# Nanobody substitutions against the thioesterase YigI

The target was the medium/long-chain acyl-CoA thioesterase YigI from Pseudomonadota.

Target sequence: MSHKEEGPSGFQQLLGYRLAEWEDGYAVLELDVEHKHTNRAGVLHGGVLATLVDTACGFSATYCPVPGRVRRVVTLSLTTNFTGQVRHGLIKAVARRMSGGSRIVFCQADVFDQAGKLLGCGQGTFRYRTGSEHPEGVAL

Starting nanobody, numbered sequentially along the chain: EVKLVESGGGLVQPGGSLRLSCAASGSLFNVAFIGWYRQTPGKQRDLVADISRLGRINYGDSVKGRFTISRDNTKNTVYLQMNSLKPEDTAVYYCYGYFLRGGGYWGQGTQVTVSS

Backbone model:
Amino acid sequence: MSHKEEGPSGFQQLLGYRLAEWEDGYAVLELDVEHKHTNRAGVLHGGVLATLVDTACGFSATYCPVPGRVRRVVTLSLTTNFTGQVRHGLIKAVARRMSGGSRIVFCQADVFDQAGKLLGCGQGTFRYRTGSEHPEGVAL
Amino acid sequence: EVKLVESGGGLVQPGGSLRLSCAASGSLFNVAFIGWYRQTPGKQRDLVADISRLGRINYGDSVKGRFTISRDNTKNTVYLQMNSLKPEDTAVYYCYGYFLRGGGYWGQGTQVTVSS
Repeated sequence: MSHKEEGPSGFQQLLGYRLAEWEDGYAVLELDVEHKHTNRAGVLHGGVLATLVDTACGFSATYCPVPGRVRRVVTLSLTTNFTGQVRHGLIKAVARRMSGGSRIVFCQADVFDQAGKLLGCGQGTFRYRTGSEHPEGVAL
Repeated sequence: EVKLVESGGGLVQPGGSLRLSCAASGSLFNVAFIGWYRQTPGKQRDLVADISRLGRINYGDSVKGRFTISRDNTKNTVYLQMNSLKPEDTAVYYCYGYFLRGGGYWGQGTQVTVSS
């Protein structure tokens, strides 16, 4: 199931992450960690990891299978714990919708490297933009 | 709590085949990803293969083309078919699953030995 791709955001273009899996309440983002993603110590920058947590969580809440329609959220709060380091290679952020009401939704994401090591985990609180609280979403 | 139980390991000659099984006590419908890692003494664990909730598969470079991962959700079991085995494949093979509501679990491991 797919909907019309609206194209990557500017930040997505800069960082190079992609949506690898997507269904209602579930999303996986992938990123190939390269030098541009690293801090002065040569390990994945915490801000990049936090971006993956935020974005994966947002996708888990905004699944929209209807062609030409989308669902949108605004991040209200984001907490990220940094539990491991990586220097290069493929990482994945696995997110799920936890709970919420009609307008506010809570999501969680964990980020792993290819050895199964947890690099970070986090939670986000999101608010649906008008109309996006409905599974059918709004016109693109 | 989820338990993962590996089976199918053993001794095999180079060029031979083995099929590993990983039986999960929890539903594979709740898994985000599940698969196989291997470890030789004194080395770090390496990915062998995993399969995600929606069926995406990743293989480690050294096994690509020789190993095949699959799952049977009705039996809550993940399989690793290992063909064209080499002495370098000798290791303890661990099942690992990350469940959306239960977190990550490791199996006990099963020994695979490839030797003439």

All structures and binding outcomes here were predicted by a model, and none was measured experimentally.

## 1. F33S, S52G, Y98Q, L100I

With F33S, S52G, Y98Q and L100I, computed binding fell far below that of the starting nanobody, which remained the incumbent. The model could not place the variant reliably.

In the incumbent, F33 in CDR1 lay against target K92 and F112, and S52 in CDR2 hydrogen-bonded to target E21. In CDR3, Y98 touched target D110 and F112 and hydrogen-bonded to D110, while L100 met target Y26 and made a backbone hydrogen bond to target R96. Losing aromatic rings and the serine hydroxyl together probably stripped away too much, though no substitution could be blamed individually.

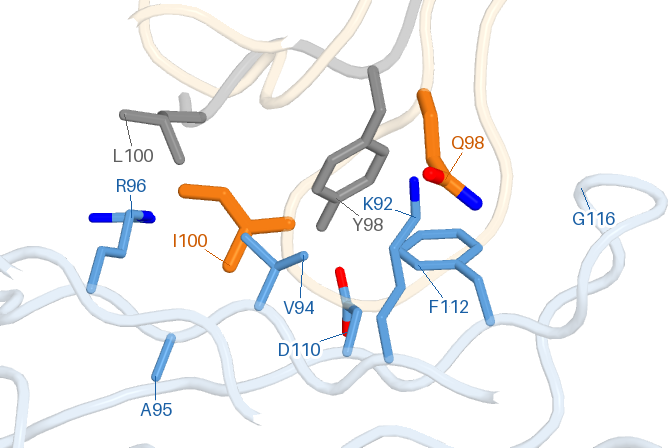
L100I and Y98Q overlaid on the incumbent's pose near target V94, R96, D110 and F112, with old side chains gray, new ones orange and target residues blue. Throughout, dashed lines are the polar contacts of just the one model drawn; a bond that most other predictions lack is treated as absent in the text.

## 2. F33Y, D50N, R53F, L100V

The design carrying F33Y, D50N, R53F and L100V was far less likely to bind, by the model, and was dropped. Its position on the target was uncertain.

In CDR2, D50 had formed a salt bridge with target K92, and R53 had formed one with target E23 while touching Y26. Neutral replacements could sustain neither charge pair, a plausible cause of the loss. The added hydroxyl at binder position 33 and the shorter side chain at 100 may also have contributed.

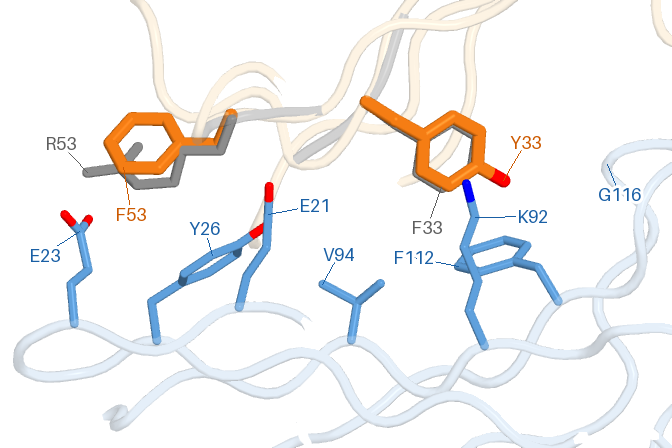
F33Y and R53F overlaid on the incumbent's pose near target E23, Y26, K92 and F112.

## 3. F33L, Y96F

F33L with Y96F was predicted to be strongly deleterious, so the incumbent stayed. No dependable binding arrangement emerged.

Binder Y96, in CDR3, had only grazed target F112, whereas F33 rested against both K92 and F112. That made F33L the likelier cause: leucine is hydrophobic but lacks a flat ring to lay against a lysine chain and a neighboring aromatic. The missing Y96 hydroxyl could not be ruled out.

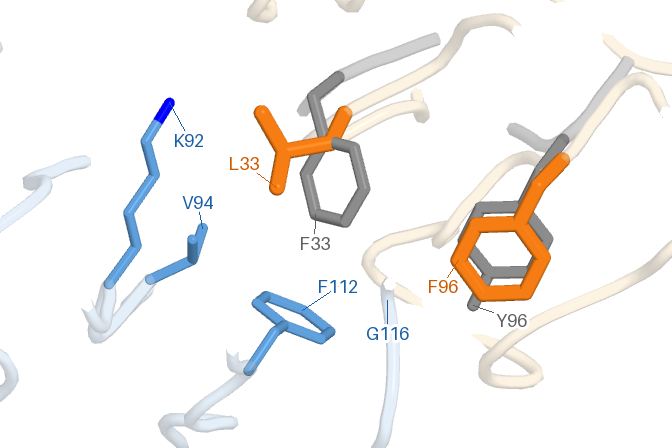
F33L and Y96F beside target K92, V94 and F112.

## 4. F33L, L100Q

Pairing F33L with L100Q produced a design that came out far behind in the prediction and was discarded. The model again settled on no clear complex.

Glutamine put a polar amide where L100 had offered a hydrocarbon surface to target Y26. F33L had now appeared with different partners and the same result, strengthening the suspicion that the ring mattered and leaving the effect of L100Q unresolved.

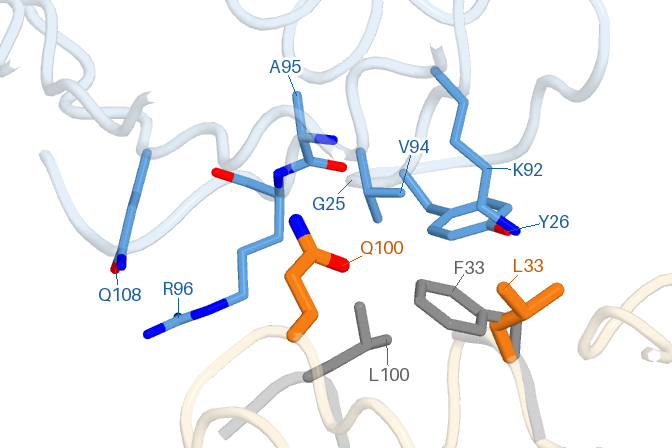
L100Q and F33L overlaid on the incumbent's pose near target Y26, K92, V94 and R96.

## 5. R53K, I57L

R53K and I57L, both in CDR2, raised computed binding, and this design became the incumbent.

K53 kept arginine's salt bridge to target E23 and its contact with Y26, although it no longer lay closely against E23. Binder position 57 had no persistent target contact with either side chain. Nearby, binder L54 lost its backbone hydrogen bond to target E21. The contacts therefore did not explain the gain, but they showed that lysine could supply the positive charge facing E23.

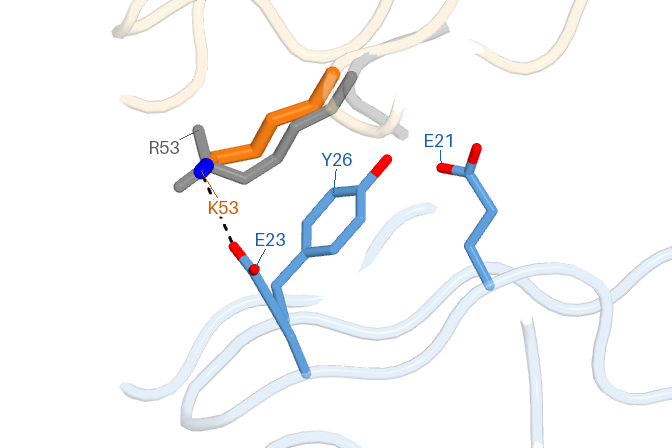
R53K beside target E21, E23 and Y26.

## 6. S52T, R56P, Y98T, L100F

The combination of S52T, R56P, Y98T and L100F was far inferior by the score and was set aside. The variant could not be docked with any certainty.

R56, in CDR2, had lain against target E21 and formed a salt bridge with E30. Proline removed that charge and would constrain the loop. Threonine at binder position 98 was probably too short to cover target D110 and F112, while the larger residues at 52 and 100 might have crowded their partners. These effects were not separable.

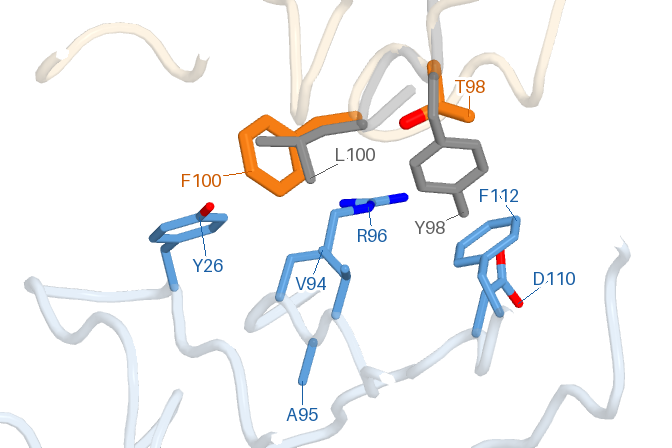
L100F and Y98T overlaid on the incumbent's pose near target Y26, R96, D110 and F112.

## 7. Y98F

On its own, Y98F was predicted to be neutral, and the incumbent kept its tyrosine.

F98 lost the hydrogen bond to target D110 but still lay against D110 and F112, and it also reached target R96. Binder R101 no longer sat close to the like charge of R96, instead hydrogen-bonding to the backbone of target R97 and touching target M98. The hydroxyl thus seemed dispensable when the ring remained, although the new contacts may have offset its loss.

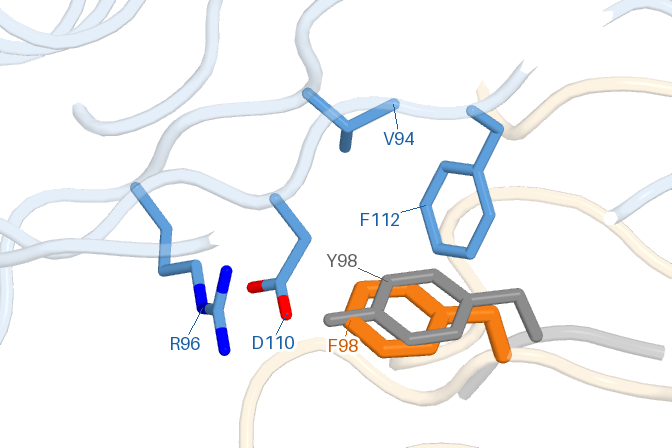
Y98F among target V94, R96, D110 and F112.

## 8. L54T

Computed binding went down with L54T in CDR2, and the substitution was not kept.

L54 had touched target E21, E23 and Y26. T54 retained the glutamate contacts and added a hydrogen bond to E21, and binder R56 gained a salt bridge to E21, but the contact with Y26 disappeared. Leucine's nonpolar reach to that ring was apparently worth more than the new polar bonds, which would have to compete with water.

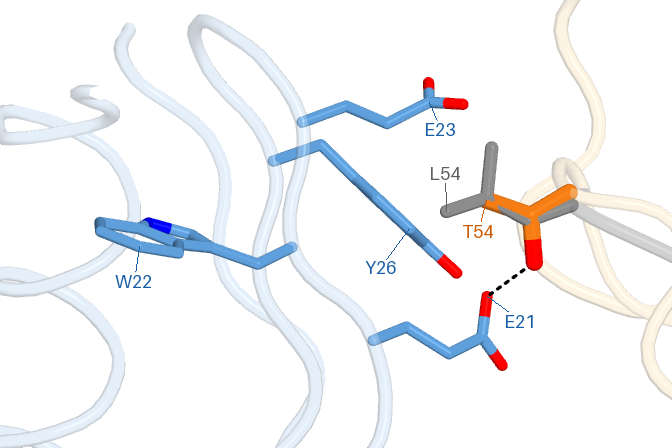
L54T beside target E21, W22, E23 and Y26.

## 9. A32G

The CDR1 substitution A32G came out ahead in the prediction and was carried forward in the new incumbent.

A32 had brushed target Y26 and V94, whereas G32 brushed only Y26. Elsewhere, binder Y98 gained contact with target V94, and framework L47 with target Q114. Removing the methyl group may have let the nanobody settle more closely, even though binder R56 also moved near the like charge of target R18.

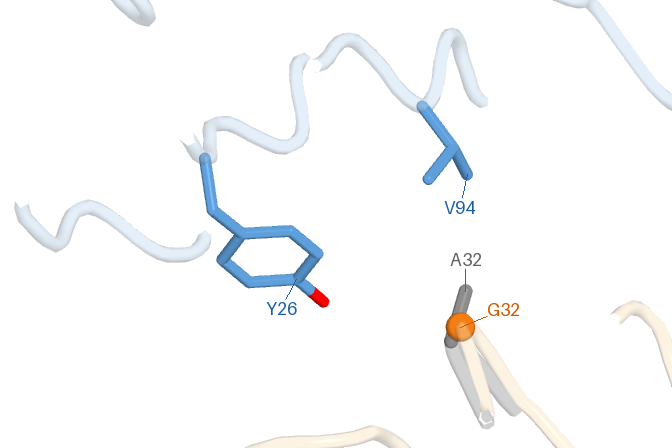
A32G near target Y26 and V94.

## 10. R56Q, Y98I

R56Q and Y98I together made the nanobody much less likely to bind, by the model, and neither was retained. The predicted placement was unreliable.

Glutamine could not preserve the salt bridge from R56 to target E30, although it removed the positive charge near target R18. Isoleucine lacked the ring that Y98 spread across target V94, D110 and F112. Since phenylalanine had been tolerated there, hydrophobicity without an aromatic face might have been insufficient, but R56Q confounded that reading.

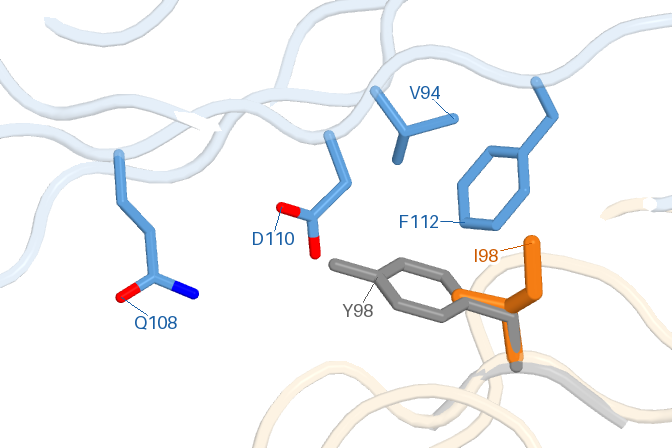
Y98I overlaid on the incumbent's pose near target V94, Q108, D110 and F112.

## 11. F33Y, K53L, Y98N, L100Q

A design with F33Y, K53L, Y98N and L100Q fell far behind in the prediction, leaving the incumbent in place. No trustworthy interface was obtained.

K53L removed the charge paired with target E23. Amides replaced the Y98 ring and the L100 side chain beside target Y26, and F33Y added a hydroxyl to the ring facing target K92, V94 and F112. The loss probably reflected some mixture of broken charge pairing and poorer nonpolar contact.

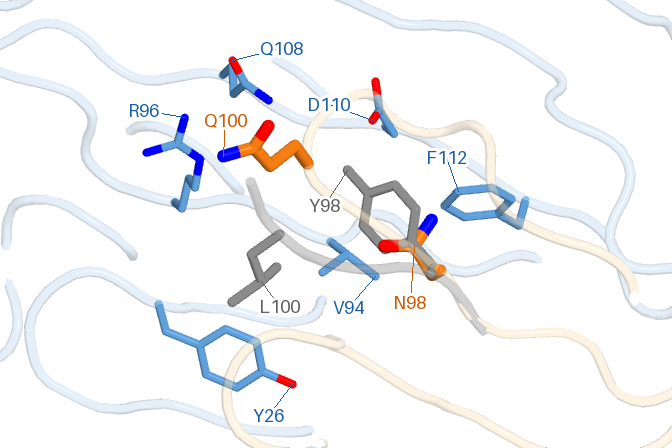
L100Q and Y98N overlaid on the incumbent's pose near target Y26, V94, R96, D110 and F112.

## 12. L54Q, L100I

L54Q combined with L100I sent computed binding sharply down, and the design was dropped. The model could not locate it convincingly on the target.

Both leucines had touched target Y26. Glutamine made binder position 54 polar, as threonine had, while isoleucine moved the branch at 100 closer to the backbone. Disturbing both contacts with Y26 may explain why this loss exceeded that of L54T.

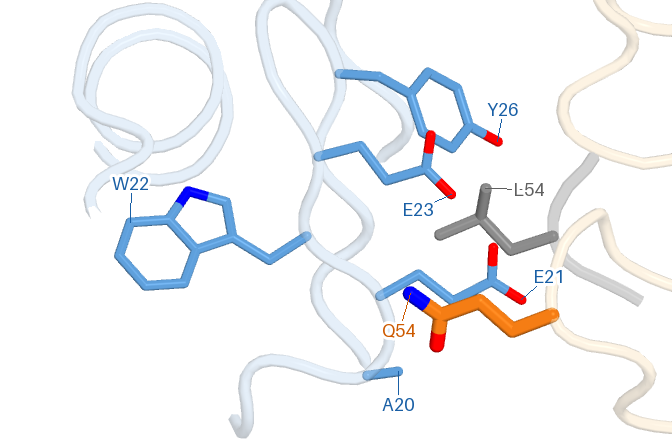
L54Q beside target E21, W22, E23 and Y26.

## 13. F33R

The single substitution F33R was predicted to be severely deleterious and was not adopted. It left no well-defined complex.

F33 had occupied a largely nonpolar patch formed by target V94, F112 and the chain of K92. Arginine removed the ring and would bring a positive charge next to that lysine. This isolated result tied a large loss to binder position 33, consistent with the designs containing serine, leucine or tyrosine there.

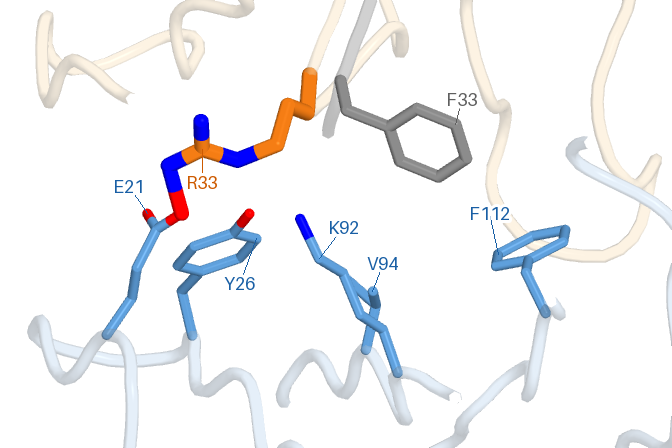
F33R near target Y26, K92, V94 and F112.

## 14. N58S, F99W, R101S, G102D

With N58S in CDR2 and F99W, R101S and G102D in CDR3, the design was superior by the score and became the incumbent.

Binder positions 58, 99 and 102 made no lasting target contact before or after. R101 had sat near the like charge of target R96, which S101 only skimmed. Relief of that repulsion was a plausible explanation, perhaps helped by a more negative CDR3, but no variant isolated it.

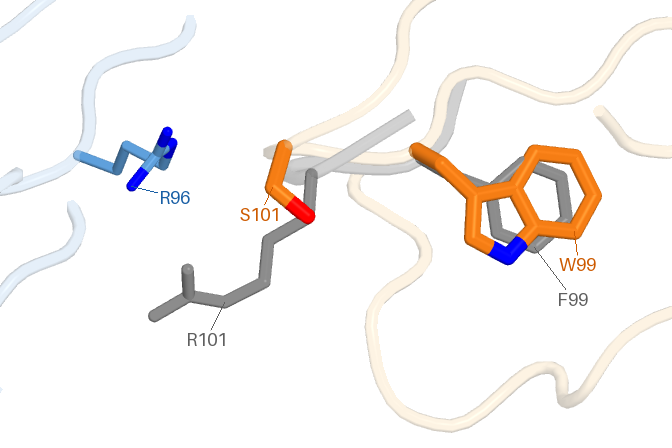
R101S and F99W with target R96.

## 15. S52N, Y98H

S52N with Y98H proved far less likely to bind, by the model, so the incumbent stood. Where the variant would sit remained unclear.

Asparagine may have been too large to reproduce the hydrogen bond from S52 to target E21. Histidine kept a ring at binder position 98, but a smaller, more polar one that might cover target V94 and F112 poorly. Either substitution could have accounted for the loss.

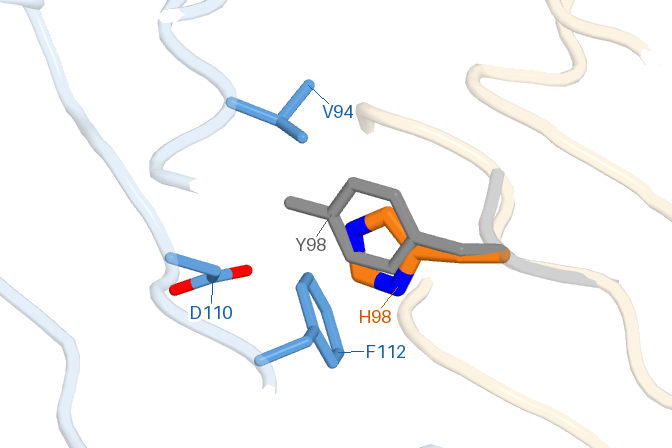
Y98H overlaid on the incumbent's pose near target V94, D110 and F112.

## 16. L100W

Computed binding dropped steeply with L100W, and leucine was retained. The model found no secure placement for the variant.

L100 had fitted against target Y26 while its backbone hydrogen-bonded to target R96. The bulky indole probably could not occupy that space without displacing the loop. Smaller and similarly sized replacements had also fared badly, always alongside other substitutions, suggesting a preference for leucine's particular shape.

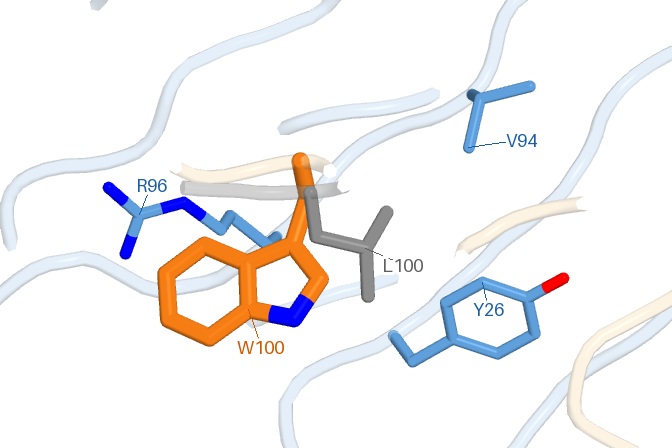
L100W overlaid on the incumbent's pose near target Y26, V94 and R96.

## 17. F29S, S58N

F29S and S58N left computed binding essentially level, and the incumbent was unchanged.

Binder position 29, in CDR1, had no sustained target contact with either residue, and the restored N58 only grazed target E30. Both positions appeared peripheral. Barring compensation by F29S, this suggested that N58S had contributed little in design 14.

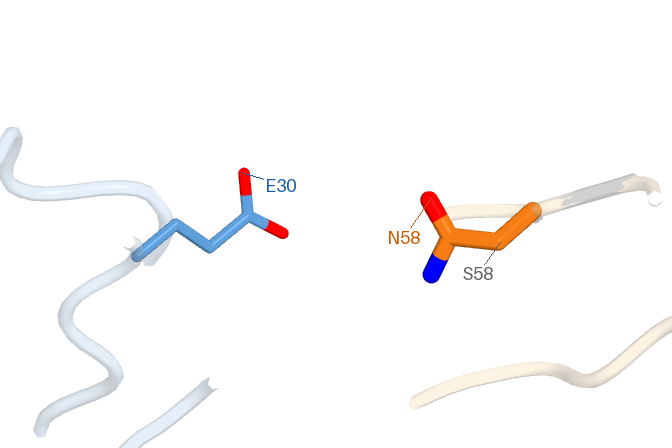
S58N near target E30.

## The best design and what YigI favored

Design 14 was the best overall. It carried A32G, R53K, I57L, N58S, F99W, R101S and G102D, came out far ahead of the starting nanobody in the prediction, and had a confidently modelled interface.

Its sequence was: EVKLVESGGGLVQPGGSLRLSCAASGSLFNVGFIGWYRQTPGKQRDLVADISKLGRLSYGDSVKGRFTISRDNTKNTVYLQMNSLKPEDTAVYYCYGYWLSDGGYWGQGTQVTVSS

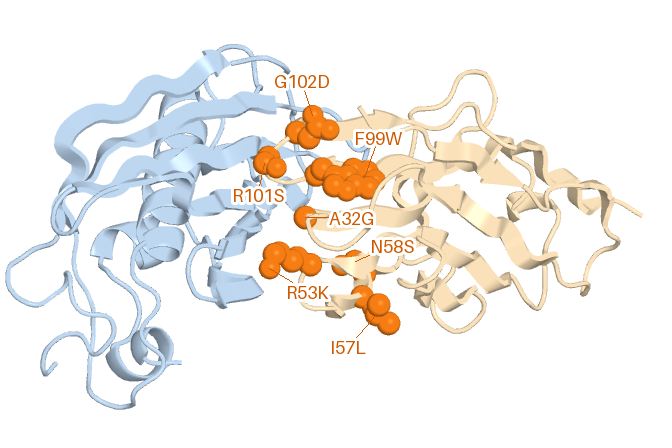
The whole final complex, with the target pale blue, the binder pale orange and side chains that differ from the start as orange spheres.

The predictions favored a binder that covered the target's strands with aromatic and aliphatic side chains and matched the surrounding charges. Binder F33 lay against target K92, V94 and F112, and position 98 accepted tyrosine or phenylalanine over target D110 and F112. Leucines at binder positions 54 and 100 met target Y26, with the L100 backbone bonded to target R96.

Around this core, binder D50, K53 and R56 paired with target K92, E23 and E30, respectively, and binder S52 hydrogen-bonded to target E21, although these roles were never tested singly. Framework Y37, R45, L47 and W106 met the target loop from Q114 to G116. Glycine was preferred to alanine at binder position 32.

The predictions argued against a positive charge at binder position 33, a bulky ring at 100, a short polar residue at 54 and, less certainly, a positive charge near target R96. Gains came from designs that preserved the core side chains and adjusted the residues around them.